Reading a minibinder interface on a ToxN/AbiQ family toxin

A phenylalanine on one of the target's helices offers an aromatic surface in a site otherwise rich in polar loops and lysines. The target is a ToxN/AbiQ family toxin from a type III toxin-antitoxin system of Lachnospiraceae, and the binder is a helical miniprotein of 84 residues. All structures and binding outcomes here are computational predictions, and none has been measured.

Target sequence: MENESPILYYVDKEYLKYLHKEDYRVSVKFNNRPFAGIVTLVGDRKYIIPLTSQTTEERKNAGKNKRSSLITTFVTETSGKEISNLLYNNMIPVNEQIITALEIDPETDTYESNEIRYLRKNWETIKKKAEKIFNQRYDIESHNFNFLKKTCCDFKKLEKALDQFEIRQEEK

Starting binder: SDDDDEDSEDYELEQESANRIISGVLEAADEILADGDFSDPDEQEDLLQSVLATKEQYKGPDGVATAETLGEFERFIERLRRRM

Predicted complex (target, then binder):
Amino acid sequence: MENESPILYYVDKEYLKYLHKEDYRVSVKFNNRPFAGIVTLVGDRKYIIPLTSQTTEERKNAGKNKRSSLITTFVTETSGKEISNLLYNNMIPVNEQIITALEIDPETDTYESNEIRYLRKNWETIKKKAEKIFNQRYDIESHNFNFLKKTCCDFKKLEKALDQFEIRQEEK
Amino acid sequence: SDDDDEDSEDYELEQESANRIISGVLEAADEILADGDFSDPDEQEDLLQSVLATKEQYKGPDGVATAETLGEFERFIERLRRRM
């Protein structure tokens, strides 16, 4: 099936707490933050990627020329102002029962509508970067392997955790 | 009694986790620096931006990292910039 246009989601807090026990790199505080999704990765797994705000001060200190971080994508509004970061290192596997889509009016000029417009314009690049980070996370030949192992969630372990979580959902 | 402390417990777990992540990230970044051929400007910039992105993750409006822990990032970033 063709990929749908990306939108924003909130993630169930109990799921985040469950994953956090499996991997401390999953932040429970992300229940208050939207995620961009959905990205389909290897094995038809569905992932969403958290967004977090970036201060103007931190952006200026990142350097004169904007460069793509190894683990993030800077999200910009139409003016070119950076408003948030996609955190690929914290992307998590999900199913439809644990996420809630945000209803965003794309005709408004809100923080979220600007994020959605950026995501829609750049979605193919974002999907490719998510795949790259997933693959490099487990590529022991990459000189970035140790850094990615420390900063990225253990995506494969979380996939197994989701499978177990789905069993709990079905029993209810 | 367990249920009443849920929000406090969440913050304590998040803070402890942030400290572990920061320590692990800085350790891995030190390993990259200790690799004897850390002279490529593109690799230096990628490391700097990745460390800054990690710091931003824990400093922003939702950040739970302590000022002491963020100070560890600042000191590492300063060391890295001096080698660049």

The binder's first helix runs from target K13 and K17, past Y24, to F147 and K150. Its second helix also meets target F147, along with the loop residues S69, L70, N89 and N90. Each variant is made from the template, the best design so far, and compared with it.

What happens with E45A+Q57L, both in the binder's second helix? The variant is predicted to bind more weakly. Binder E45 only grazes target A62, whereas Q57 rests against target L87 and hydrogen-bonds to N89 and N90. Leucine cannot make those side-chain bonds, a plausible cost, but the variant cannot be placed reliably and neither change is tested alone.

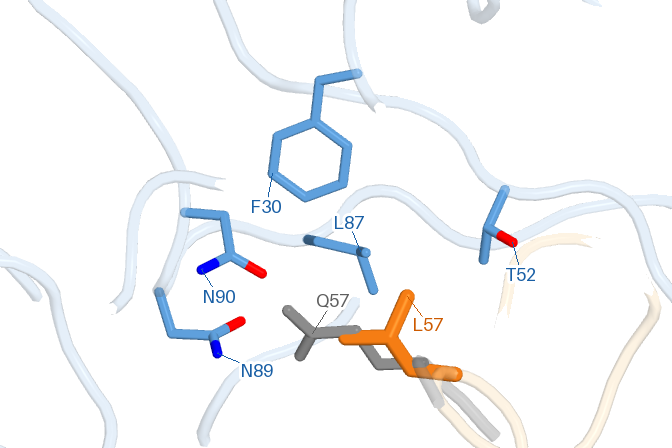
Q57L near target L87, N89 and N90, with the old side chain gray, the new one orange and target residues blue. Throughout, dashed lines are the polar contacts of just the one model drawn; the text counts only contacts that most of the models share.

How about A29Y+L52V, in the first and second helices respectively? This pair is expected to reduce affinity. In the template, A29 lightly touches target F147, and L52 has no lasting contact. Tyrosine might crowd a space that suits alanine, though the variant's binding geometry is too uncertain to tell.

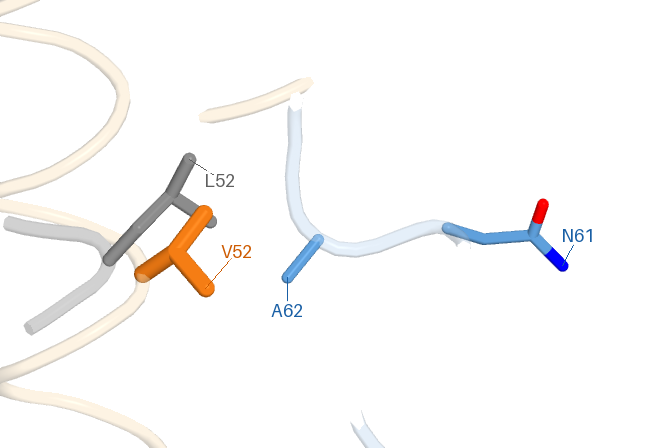
L52V with target N61 and A62.

What of S39K+D46E, in a loop and the second helix? Tighter binding is predicted, and both changes enter the template. Binder D46 only brushes target S68, while E46 hydrogen-bonds to it and lies against S69 and L70. Binder Q49 also gains a hydrogen bond to target R67. Glutamate's extra reach is a reasonable explanation, since position 39 has no steady contact before or after, but lysine may contribute too.

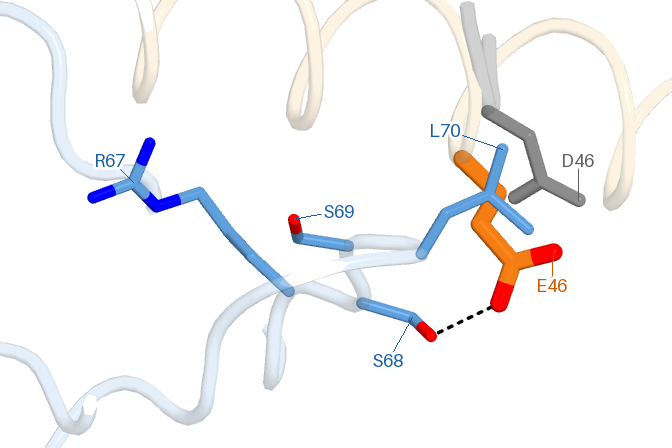
D46E beside target R67, S68, S69 and L70.

How does the second helix take S50E+E56L? Predicted affinity falls sharply, and no dependable pose emerges. The template's small S50 hydrogen-bonds to target S69 and the L70 backbone while nestling against F147, and its E56 hydrogen-bonds to target T55. Glutamate may be too large for the serine's place. Leucine removes a negative charge near target E58 but also gives up a polar group, so either change could be responsible.

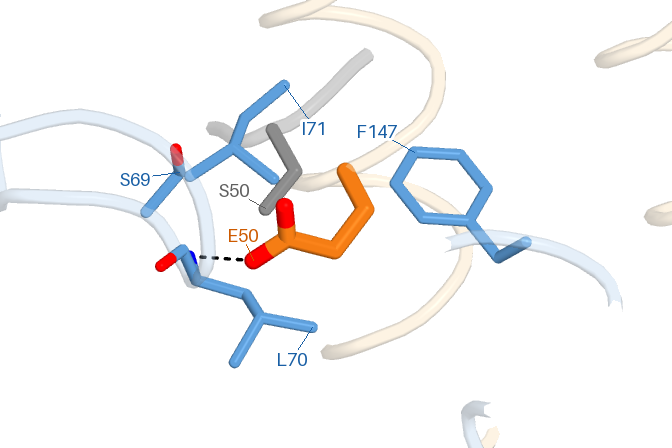
S50E among target S69, L70, I71 and F147.

What does A53H do by itself in the same helix? It is expected to reduce affinity. Alanine skims target S69 and T72, while histidine presses against T72 and F74. More contact need not be better: the larger, polar ring may be costly to accommodate, although the contacts alone do not explain the loss.

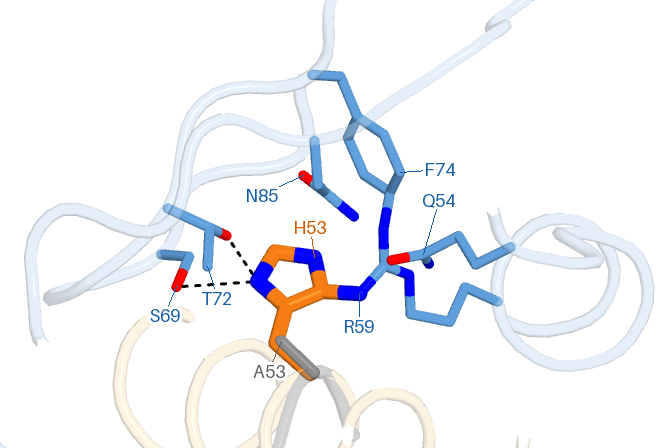
A53H near target S69, T72 and F74.

Does K59R, in a binder loop, make a difference? Predicted binding is essentially unchanged, and the template keeps lysine. Both side chains are positive and scarcely reach target E57, so the interface sees much the same chemistry.

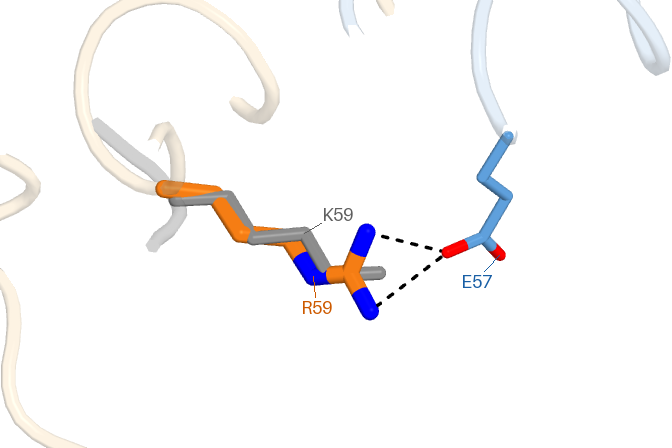
K59R with target E57.

And E43Y, early in the second helix? Expected affinity stays about level, so the change is not kept. Glutamate makes only glancing contact with target H143, whereas tyrosine leans on L70 and hydrogen-bonds to N144. Meanwhile binder A29 loses its contact with target F147, which may offset the gain.

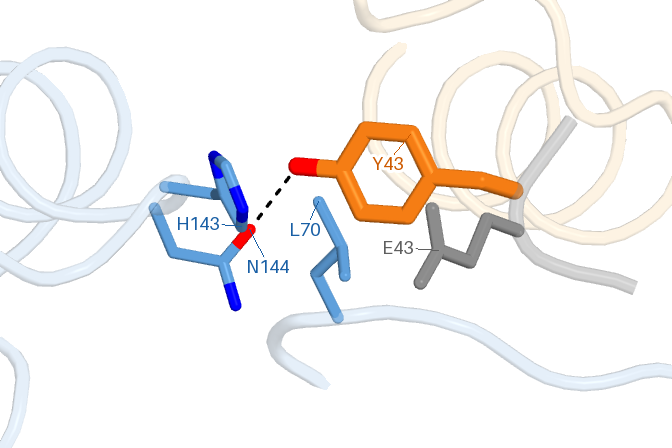
E43Y near target L70, H143 and N144.

What follows from F38A+L70R, at the end of the binder's first helix and within its third? The variant is predicted to bind much more tightly and becomes the template. Neither position steadily touches the target, before or after, but the pose shifts. Binder D7 gains a salt bridge to target K17 and binder Y11 meets target H20 and V28, while some contacts lapse, including binder I32 with target F147. Replacing two hydrophobic residues may alter how the helices settle, with neither change separately creditable.

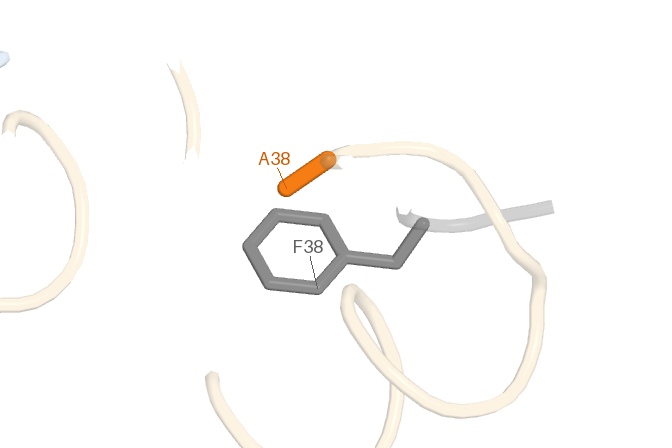
F38A, with no target residue close enough to be drawn.

Where does A29F+E56T, spanning the first two helices, lead? It is expected to reduce affinity greatly, and the binder's placement becomes uncertain. In this template A29 sits against target F147, while E56 hydrogen-bonds to the target T56 backbone and forms a salt bridge with R59. Short, neutral threonine cannot keep that bridge, and phenylalanine may be too bulky at 29, as tyrosine may be.

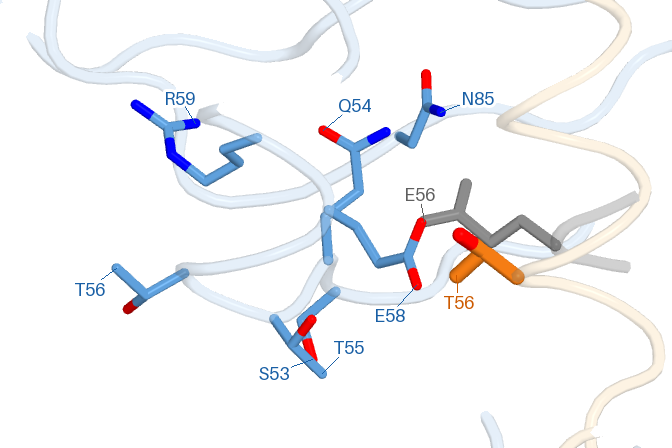
E56T near target T55, T56, E58 and R59.

What does S17G do in the first helix? Modelled affinity hardly moves, and serine stays. Glycine gives up serine's contact with target Y24, and binder Y11 parts from target H20 and V28. These contacts appear dispensable in this setting.

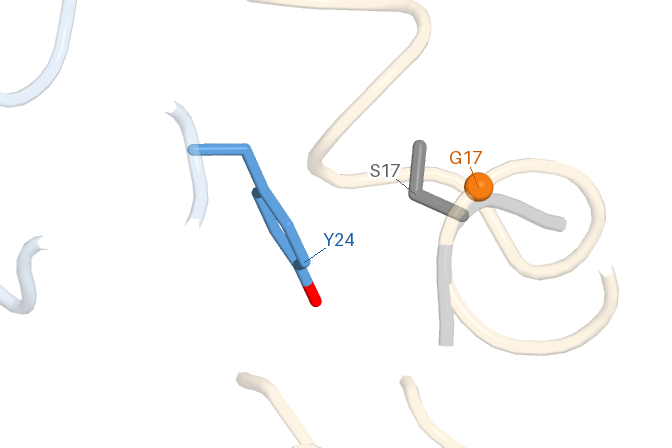
S17G beside target Y24.

How does Q49I fare in the second helix? It is predicted to bind about as well as the template, which remains in place. Isoleucine loses glutamine's hydrogen bonds to target R59, keeps contact with R67, S68 and S69, and adds F74. Nonpolar packing may compensate for the lost bonds.

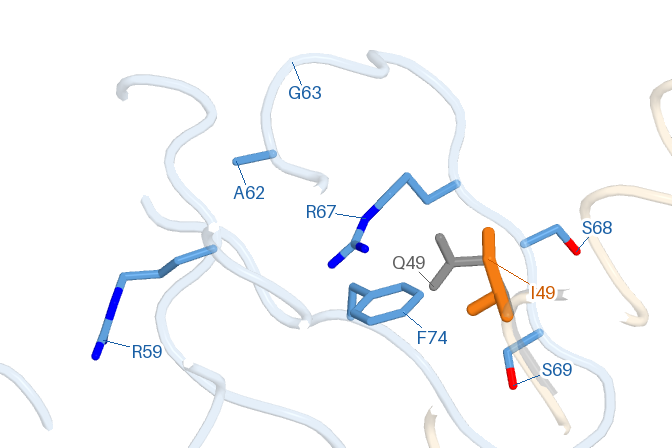
Q49I among target R59, R67, S68, S69 and F74.

What about D3E, near the start of the first helix? No appreciable change in affinity is expected, and it is not carried forward. Neither acidic side chain holds a target contact, and a new contact between binder E12 and target K29 brings no evident benefit.

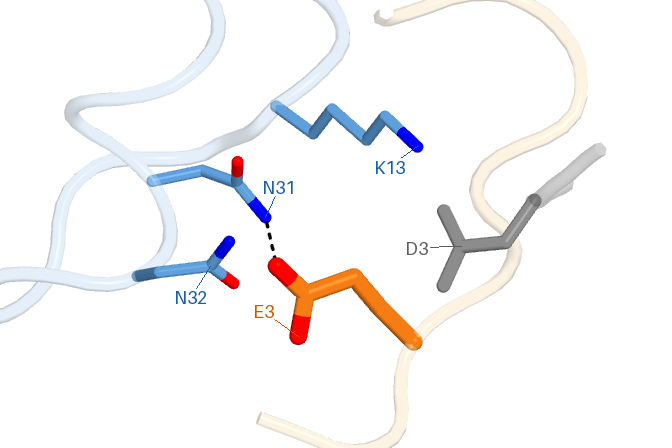
D3E with target K13, N31 and N32, the old binder laid onto the new pose.

What comes of L13V+E46K, in the first and second helices? Much weaker binding is predicted. Valine loses leucine's contact with target Y24. Lysine still lies along target S69 and L70 but brings positive charge close to K132. The pose shifts, separating binder D7 from target K17 and binder Y11 from target H20 and V28. Charge repulsion and lost packing are both plausible causes.

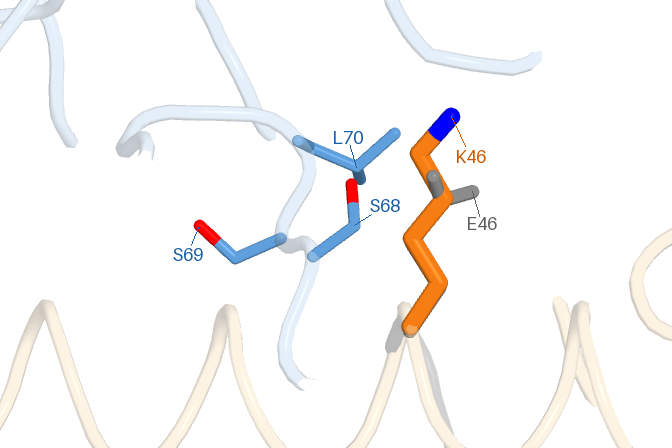
E46K beside target S68, S69 and L70.

How do the same two helices respond to I32V+Q57K? The pair is expected to reduce affinity substantially, with no trustworthy bound arrangement. Binder I32 now only skirts target H143, N144 and F147, while Q57 contacts target L87 and hydrogen-bonds to N89. Glutamine's amide can both donate and accept hydrogen bonds, which neither lysine nor leucine can match. That fits both variants at 57, though each carries a second change.

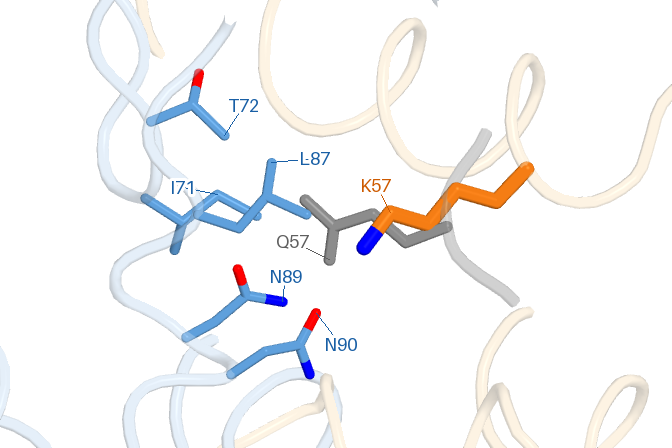
Q57K near target L87, N89 and N90, the variant laid onto the earlier design's pose.

What is the effect of Y11F+V51I, again in the first and second helices? This variant is predicted to bind far more weakly. Tyrosine's contacts with target H20 and V28 disappear, and isoleucine only grazes target F147 where valine sits against it. In the shifted pose, binder E14 gains hydrogen bonds to target S27 and the V28 backbone, but the salt bridge from binder D7 to target K17 breaks. Since S17G sheds the same Y11 contacts without a predicted penalty, a poorer fit at F147 is a reasonable suspicion.

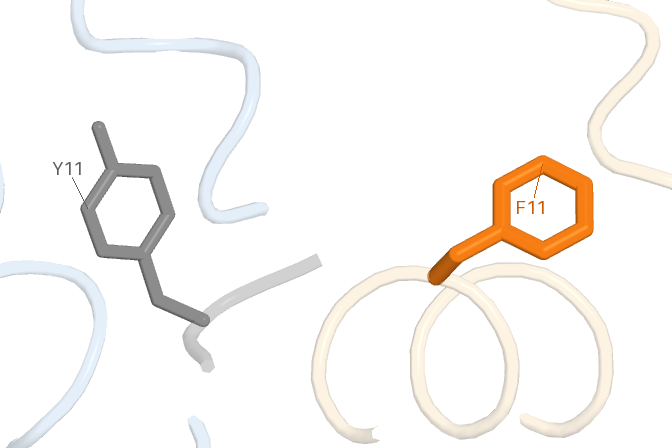
Y11F, the old binder laid onto the new pose, with no target residue close enough to be drawn.

What does G36F bring, late in the first helix? It is expected to enhance affinity and joins the template. Neither glycine nor phenylalanine makes a steady target contact. The pose shifts so that binder D10 forms a salt bridge with target K13 and binder E14 hydrogen-bonds to target S27, while binder D7 and Y11 lose their partners. Replacing flexible glycine may steady the helix, but the contacts do not establish the cause.

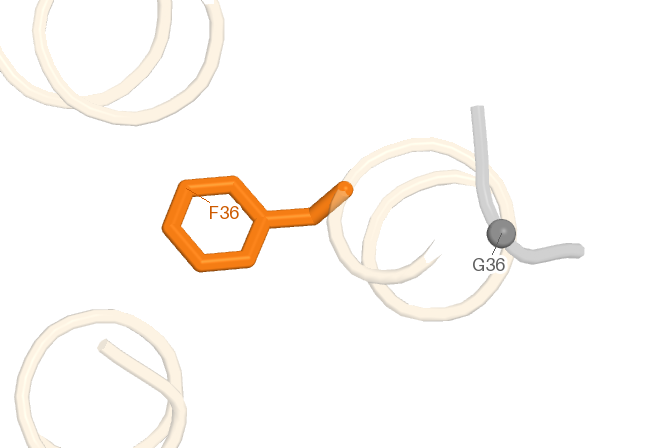
G36F, the old binder laid onto the new pose, with no target residue near enough to be drawn.

The best design overall carries G36F+F38A+S39K+D46E+L70R. It is predicted to bind much more tightly than the starting binder, and its interface is modelled with confidence.

Final binder: SDDDDEDSEDYELEQESANRIISGVLEAADEILADFDAKDPDEQEELLQSVLATKEQYKGPDGVATAETRGEFERFIERLRRRM

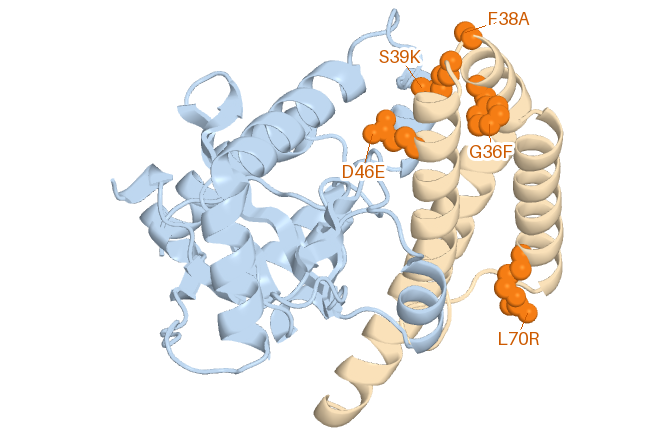
The whole final complex, with the target pale blue, the binder pale orange and side chains that differ from the start as orange spheres.

What, then, does this target want? The predictions favor a first helix whose acidic residues meet target lysines, with binder E6 and D10 at K13 and binder E27 at K150. Between them, binder E14 hydrogen-bonds to target S27 and the V28 backbone, and binder R20 and I21 cover target Y24. Target F147 is surrounded by the binder's aliphatic I32, L47 and V51 and its small, hydrogen-bonding S50. Along the second helix, the favored side chains are glutamate at 46 to reach target S68, alanine at 53, glutamate at 56, and glutamine at 57 for target N89 and N90.

The predictions disfavor histidine at binder position 53. Less certainly, because the changes come in pairs, they disfavor aromatic rings at 29, lysine at 46, glutamate at 50, isoleucine at 51, and replacing E56 or Q57. They also favor F36 and the combination of A38 with R70, changes that have no steady target contact when introduced and may act through the binder's shape and seating.